# A helical minibinder against a fungal AP complex subunit

The target was an AP complex mu/sigma subunit domain-containing protein from the leotiomyceta fungi, possibly represented by a single domain.

Target sequence: MLSGMLIFNQKGENLIFRAFRSDCRPRLADIFRIQVISNPQVRSPILTLGSTTFSHVKHENIYLVAVTKSNANAALVFEFLYRLVMLGKSYFGKLDEEAVKNNFVLIYELLDGKR

Its site was a largely hydrophobic surface of helices, strands and loops, bordered by arginines. The binder was a 69-residue miniprotein that met it with two helices.

Starting binder: SEEAEKERKLLQADAREDKRRFEESLEEVRKYIEENGSEEDPELIRLKRKANHDPLIFLISLVAFQVFG

Predicted starting complex, target first:
């Protein structure tokens, strides 16, 4: 089950925190920042701590992170992340920190467009 | 399975709520501009930032529904 979705910049600042379930607590953002972003020796896109798994994609200058509990299908989790990157690129042109912070062009397209 | 259908319904509800919230954020900007003009003021800036954020939240929950639902 997907517990949450996080987006960070290269400095480890949390840009997006979307908790889908109550077990996605705010401190999980601090854990990811310290354990992955601030740790230059990390090479795996997967970090598991207890029943919680952080799966991430580094794209451009941001980290997109899915937070899941122990029964999540890893292939589906990465499909979710890659599809989000593809859709973000489709809507923003370039999915990066600037797009996440300052995206008024998308507002106009969503008002006129259909999904 | 019953558990898979429950998960799908929860993800669908998440996406519906995030869509509602994003549409509300856009409407707040539109109404504020109509009543106060489009001058750069702190409240308009706050409303625009909220309306920029919420479409991305909706995209996240929509894709979650599509993949996991």
């Amino acid at each position: 089950m997907l517990s949450g979705m996080l987006i960070f910049n290269q400095k480890g600042e949390n840009l997006i925190f979307r908790a889908f379930r109550s077990d996605c607590r705010p401190r999980l953002a601090d854990i990811f920042r310290i354990q992955v972003i601030s740790n230059p020796q990390v090479r795996s896109p997967i970090l598991t701590l207890g029943s919680t798994t952080f799966s991430h994609v580094k794209h451009e200058n941001i980290y997109l992170v899915a937070v899941t509990k122990s029964n999540a299908n890893a292939a589906l989790v990465f499909e979710f992340l890659y599809r989000l990157v593809m859709l973000g690129k489709s809507y923003f042109g370039k999915l990066d920190e600037e797009a996440v912070k300052n995206n008024f062009v998308l507002i106009y397209e969503l008002l006129d467009g259909k999904r | 399975s019953e558990e898979a259908e429950k998960e799908r319904k929860l993800l669908q509800a998440d996406a519906r709520e995030d869509k509602r919230r994003f549409e509300e954020s856009l409407e707040e900007v539109r109404k504020y501009i109509e009543e106060n003009g489009s001058e750069e003021d702190p409240e308009l800036i706050r409303l625009k930032r909220k309306a920029n954020h919420d479409p991305l939240i909706f995209l996240i929950s929509l894709v979650a529904f599509q993949v996991f639902g």

The binder's second helix lay along the target's Ile16, Phe20, Phe80 and Tyr91, while its first offered acidic side chains to the target's Arg18 and Arg21. All structures and binding outcomes described here were computed, not measured. Each design was made from the best so far, the incumbent, and compared with it.

## Asp14→Val/Val63→Lys

Carrying Asp14→Val/Val63→Lys, the binder was predicted to bind far less readily. Binder Asp14 had formed a salt bridge with target Arg21, and Val63, on the second helix, had rested against target Phe80 and Arg83. No reliable pose emerged. Removing an ion pair and placing a positive charge beside an arginine were both plausible causes. The starting design remained the incumbent.

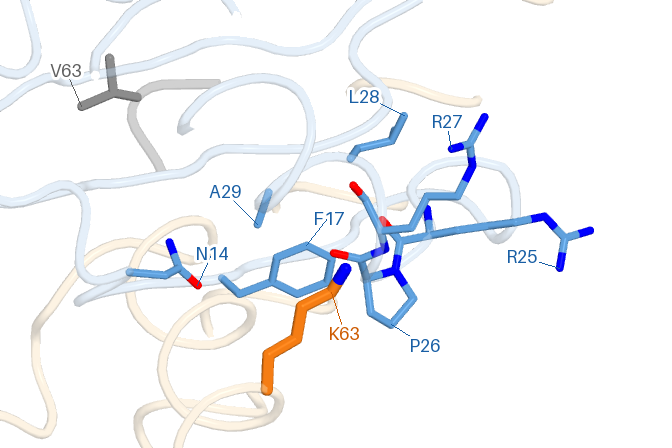
Val63→Lys overlaid on the earlier pose, with the old side chain gray, the new one orange, and target residues including Phe17, Arg25 and Arg27 blue. Dashes in these pictures mark polar contacts in a single prediction; a bond that most other predictions lack is treated as absent in the text.

## Phe22→Leu/Leu26→Asp

The computed verdict on Phe22→Leu/Leu26→Asp was greatly reduced binding. On the binder's first helix, Leu26 had touched target Leu111, whereas Phe22 had no steady partner. The variant could not be placed confidently and was dropped. A carboxylate would suit that leucine poorly, although losing the aromatic ring might also have disturbed the binder's fold.

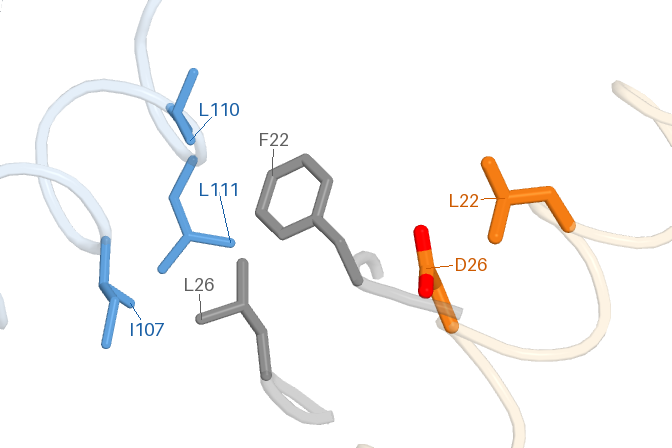
Phe22→Leu/Leu26→Asp overlaid on the earlier pose, with target Ile107, Leu110 and Leu111.

## Ala4→Glu/Lys48→Ala

According to the structural model, Ala4→Glu/Lys48→Ala increased binding. Binder position 4 made no steady contact before or after. On the second helix, Lys48 had only grazed target Phe104, whereas alanine packed against it, suggesting that a short nonpolar group let the ring settle closer.

Binder Asn52 lost its packing on that ring, but Arg49 gained a hydrogen bond to target Asn102, and Pro55 and Ala64 reached target Tyr91 and Phe20, respectively. Both substitutions entered the new incumbent, their separate contributions unresolved.

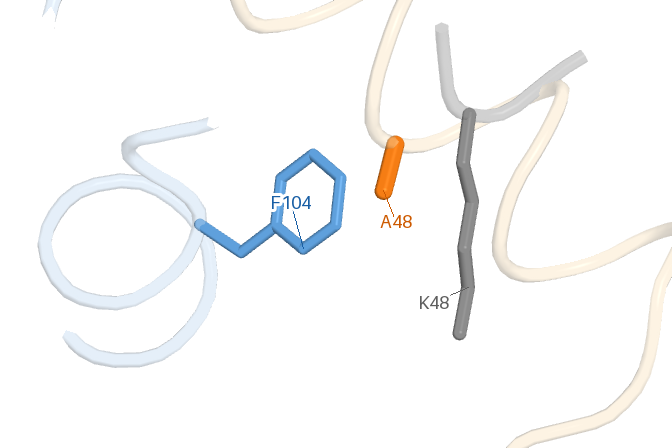
Lys48→Ala beside target Phe104.

## Glu40→Leu/Leu56→Ile

The binder was next changed by Glu40→Leu/Leu56→Ile, and a severe impairment of binding was predicted. Binder Glu40 lay in a loop without a steady target contact, while Leu56 fitted among target Ile16, Phe92 and Val100. Isoleucine branches closer to the backbone and might have fitted there badly, but no dependable pose was available to show it. The incumbent stood.

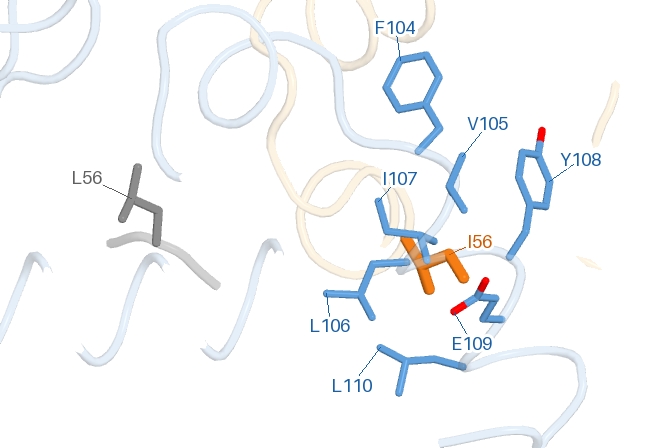
Leu56→Ile overlaid on the earlier pose, with target residues Phe104 through Leu110.

## Glu40→Leu/His53→Arg

With Glu40→Leu/His53→Arg, the binder was expected to bind much less readily. His53, on the binder's second helix, had merely brushed target Ile16, and the variant's placement was uncertain. The old contacts did not explain so large a loss, which could have come from the long, charged arginine or the loop leucine. Neither was kept.

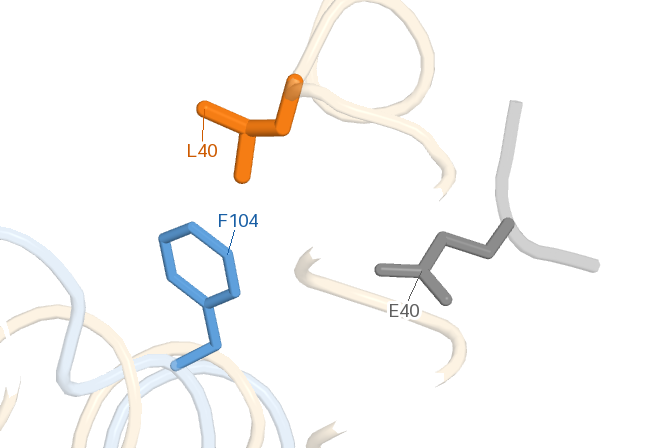
Glu40→Leu overlaid on the earlier pose, near target Phe104.

## Ala48→Trp/Ala51→Leu

For Ala48→Trp/Ala51→Leu, the predicted verdict was sharply reduced binding. The binder's two alanines, a helical turn apart, had packed against target Phe104 and Ile107, respectively. A methyl group in contact implies a close approach, so the larger side chains probably lacked room. No credible complex was obtained, and the alanines stayed.

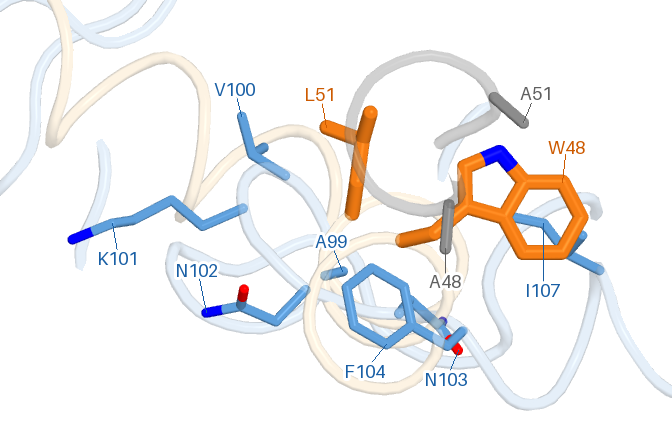
Ala48→Trp/Ala51→Leu overlaid on the earlier pose, with target residues including Asn102, Phe104 and Ile107.

## Glu7→Ser/Phe22→Tyr

In the model, Glu7→Ser/Phe22→Tyr greatly decreased binding. On the incumbent's first helix, Glu7 had formed a salt bridge with target Arg21, and Phe22 had lightly touched target Tyr91. Serine could not supply the charge, and tyrosine's hydroxyl might have been awkward to bury. The pose was too uncertain to distinguish these explanations, and the design was set aside.

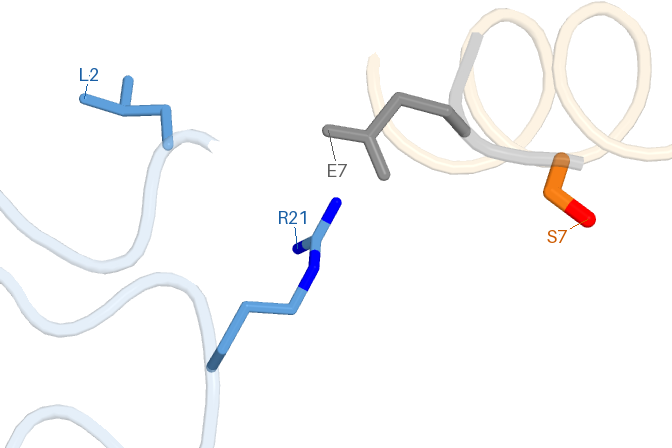
Glu7→Ser overlaid on the earlier pose, with target Leu2 and Arg21.

## Glu40→Leu/Pro55→Phe

Glu40→Leu/Pro55→Phe was introduced, and enhanced binding was predicted. On the binder's second helix, Pro55 had contacted only target Tyr91. Phenylalanine also reached Phe92, Leu106 and Leu110, apparently filling an aromatic and aliphatic recess. In the binder's loop, Leu40 found target Phe104.

Binder Leu26, Ile45 and Asn52 gained packing on target Leu111, Phe104 and Ile107, respectively, although Asn52 lost a hydrogen bond to the backbone of target Asn103. This design became the incumbent. Its tolerance of Leu40 cast suspicion on Ile56 and Arg53 in the earlier pairings.

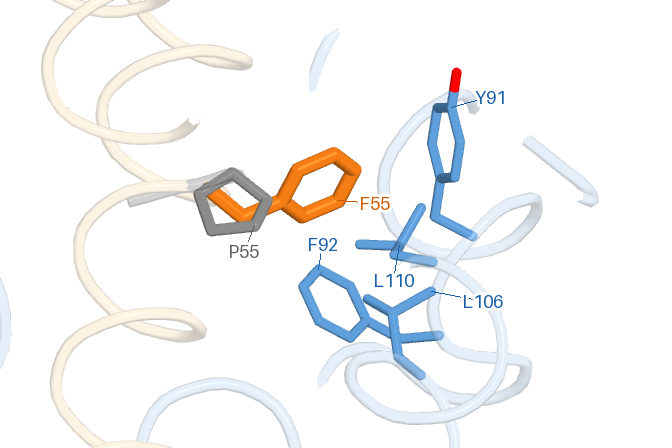
Pro55→Phe among target Tyr91, Phe92, Leu106 and Leu110.

## Leu26→Met/Leu40→Glu

Bearing Leu26→Met/Leu40→Glu, the binder was predicted to bind about as before. Binder Met26 kept the leucine's contacts with target Leu110 and Leu111 and added Ile107, consistent with a patch that accepted flexible nonpolar chains. Binder Glu40 traded packing on target Phe104 for a hydrogen bond to Tyr108. With no net gain, the incumbent was retained.

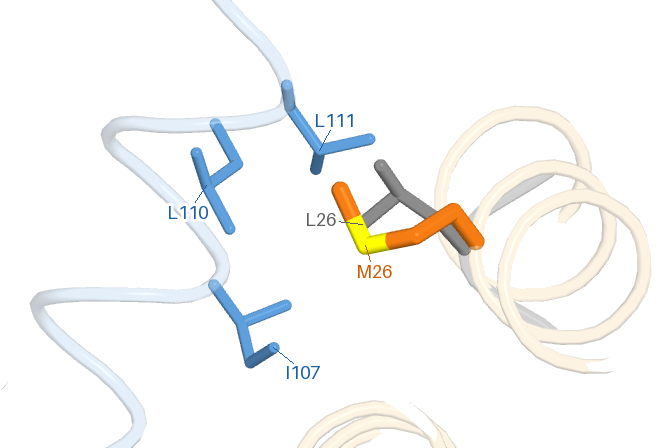
Leu26→Met against target Ile107, Leu110 and Leu111.

## Leu40→Glu/Ala51→Val

The modelled verdict on Leu40→Glu/Ala51→Val was essentially unchanged binding. Binder Val51 packed on target Ile107 as alanine had, while Asn52 lost that contact. This time Glu40 left target Phe104 and only skimmed Tyr108. Leu40 had now been reverted in two designs without evident cost, suggesting that Phe55 supplied most of the earlier gain. The incumbent was unchanged.

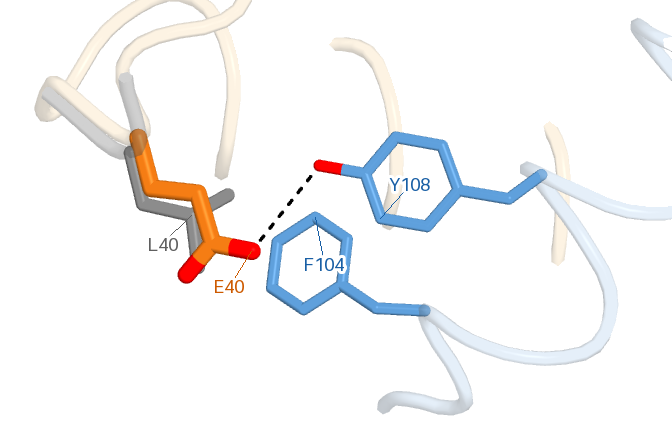
Leu40→Glu near target Phe104 and Tyr108.

## Leu10→Lys/Leu44→Arg

According to the model, Leu10→Lys/Leu44→Arg left binding largely unaffected. Binder Leu10 had leaned on target Arg21, whereas lysine hydrogen-bonded to the backbone of target Phe20. Binder Leu44 had scarcely reached target Tyr108, but arginine both packed against it and formed a hydrogen bond.

These gains may have been offset, since binder Asp14 lost its salt bridge to target Arg21 and Leu40 left target Phe104. The design was not adopted.

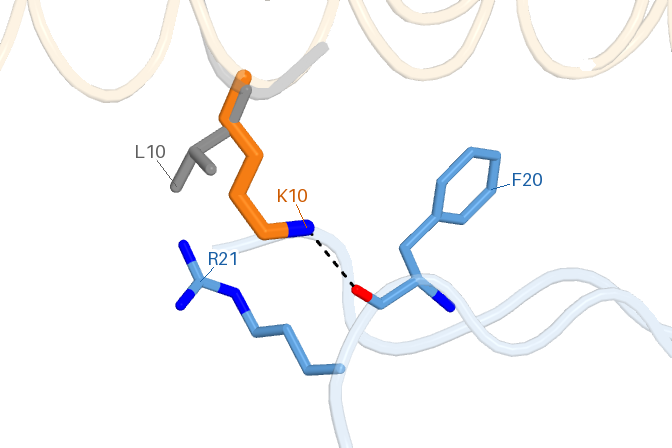
Leu10→Lys beside target Phe20 and Arg21.

## Arg30→Tyr/Ser61→Asn

The binder was altered by Arg30→Tyr/Ser61→Asn, and the predicted result was marked impairment. Binder Arg30 had packed on target Leu111 and hydrogen-bonded to its backbone, whereas tyrosine only packed on Leu110. Binder Asn61 kept serine's contact with target Phe20 and added a hydrogen bond to Arg18.

The first helix also changed partners: binder Leu11 met target Phe20, Asp14 left it, and both Leu10 and Asp14 lost target Arg21. Because the Asp14 bridge had been lost harmlessly before, the missing Arg30 bond or the wider rearrangement seemed likelier causes. The incumbent held.

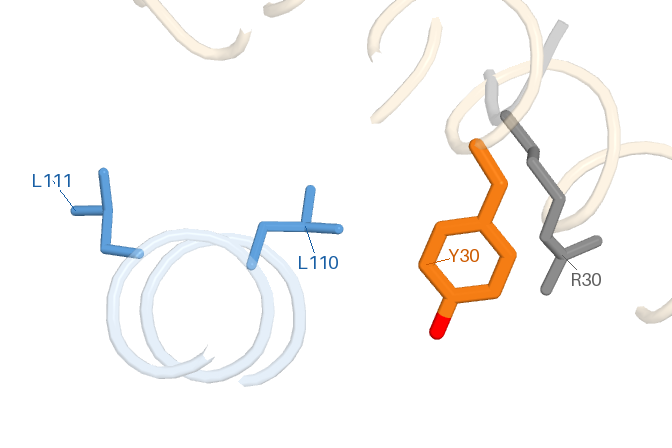
Arg30→Tyr beside target Leu110 and Leu111.

## Ile57→Ala/Val67→Phe

With Ile57→Ala/Val67→Phe, the binder was expected to bind less readily. Binder Ile57 had covered the target's strand residues Ile16 and Arg18, while alanine barely reached Arg18. Near the binder's C-terminus, Phe67 met the same target residues as valine: Leu76, Glu79, Phe80 and Arg83. Packing was thus lost at one position with no new partner at the other, a plausible reason for the decline. Neither substitution was retained.

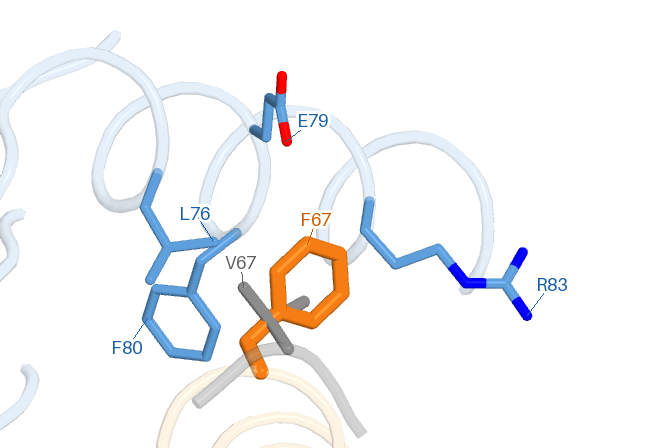
Val67→Phe against target Leu76, Glu79, Phe80 and Arg83.

## Arg30→Phe/Leu59→Tyr

The computed verdict on Arg30→Phe/Leu59→Tyr was much weaker binding. Like tyrosine before it, phenylalanine could not replace binder Arg30's side-chain bond to the target backbone. Binder Leu59 had nestled against target Leu87 and Tyr91, where a larger ring with a hydroxyl might not have fitted. No trustworthy pose resulted, and the design was discarded.

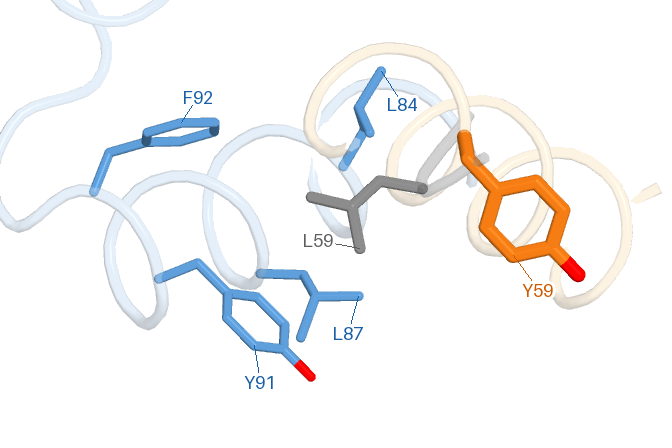
Leu59→Tyr overlaid on the earlier pose, with target Leu84, Leu87, Tyr91 and Phe92.

## Leu40→Ile/Ala51→Trp

By the model's account, Leu40→Ile/Ala51→Trp strongly decreased binding. Binder Leu40 and Ala51 had contacted target Phe104 and Ile107, respectively, but the variant had no well-defined position. Since the loop had tolerated even glutamate, tryptophan was the likelier cause. Position 51 had accepted valine, whereas designs with leucine or tryptophan there fared badly, suggesting a size limit. The incumbent remained.

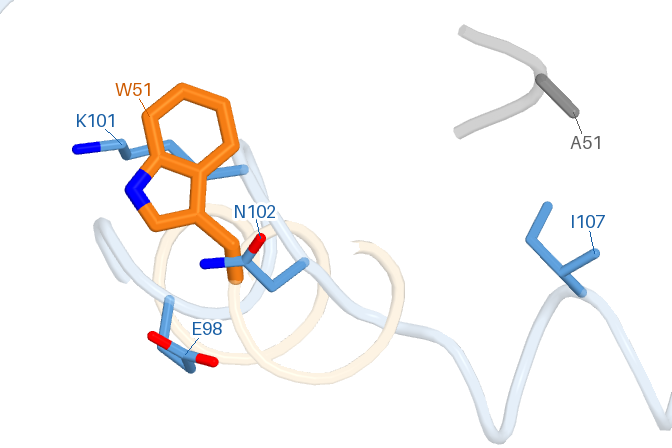
Ala51→Trp overlaid on the earlier pose, with target Glu98, Lys101, Asn102 and Ile107.

## Ala48→Gly/Asn52→Val

The binder was changed by Ala48→Gly/Asn52→Val, with no net effect predicted for binding. Binder Gly48 only grazed target Phe104, where alanine had packed. Binder Asn52 had hydrogen-bonded to the backbone of target Ala99 and Val100. Valine gave up those bonds but packed on target Phe92, Val100 and Ile107, and binder Leu56 gained target Ile7. Nonpolar contact apparently compensated for the losses, and the incumbent stayed.

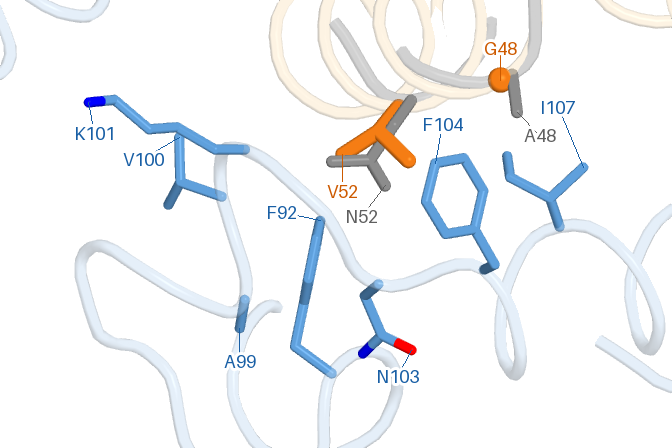
Ala48→Gly/Asn52→Val with target residues including Phe92, Val100, Phe104 and Ile107.

## The resulting binder

The best design carried Ala4→Glu/Glu40→Leu/Lys48→Ala/Pro55→Phe. It was predicted to bind far better than the starting design, with a confidently modelled interface.

Final binder: SEEEEKERKLLQADAREDKRRFEESLEEVRKYIEENGSELDPELIRLARKANHDFLIFLISLVAFQVFG

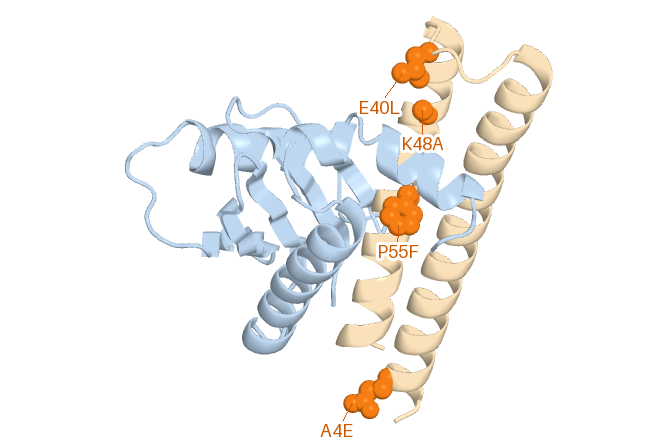
The final complex, with the target pale blue, the binder pale orange, and side chains differing from the start as orange spheres.

## What the target asked of a binder

The predictions favored a hydrophobic second helix with closely matched side-chain sizes, although paired substitutions left individual roles inferred. Binder position 55 suited an aromatic ring among target Tyr91, Phe92, Leu106 and Leu110. Binder Leu56, Ile57, Leu59 and Val63 continued the nonpolar face, and designs that reshaped, shortened, enlarged or charged them lost predicted binding. Binder Ile60, Ala64 and Phe68 also contributed contacts but were never varied.

Against target Phe104 and Ile107, the models favored small binder residues: alanine or glycine at 48, and alanine or valine at 51. Position 52 accepted either hydrogen bonding or compact nonpolar packing, and positions 10, 40 and 44 appeared permissive.

On the first helix, the predictions favored acidic residues facing target Arg18 and Arg21, phenylalanine at 22, leucine or methionine at 26, and arginine at 30 to bond with the target backbone. They argued against charge on the nonpolar face, aromatic replacements for Arg30, and bulk where the two proteins already lay close.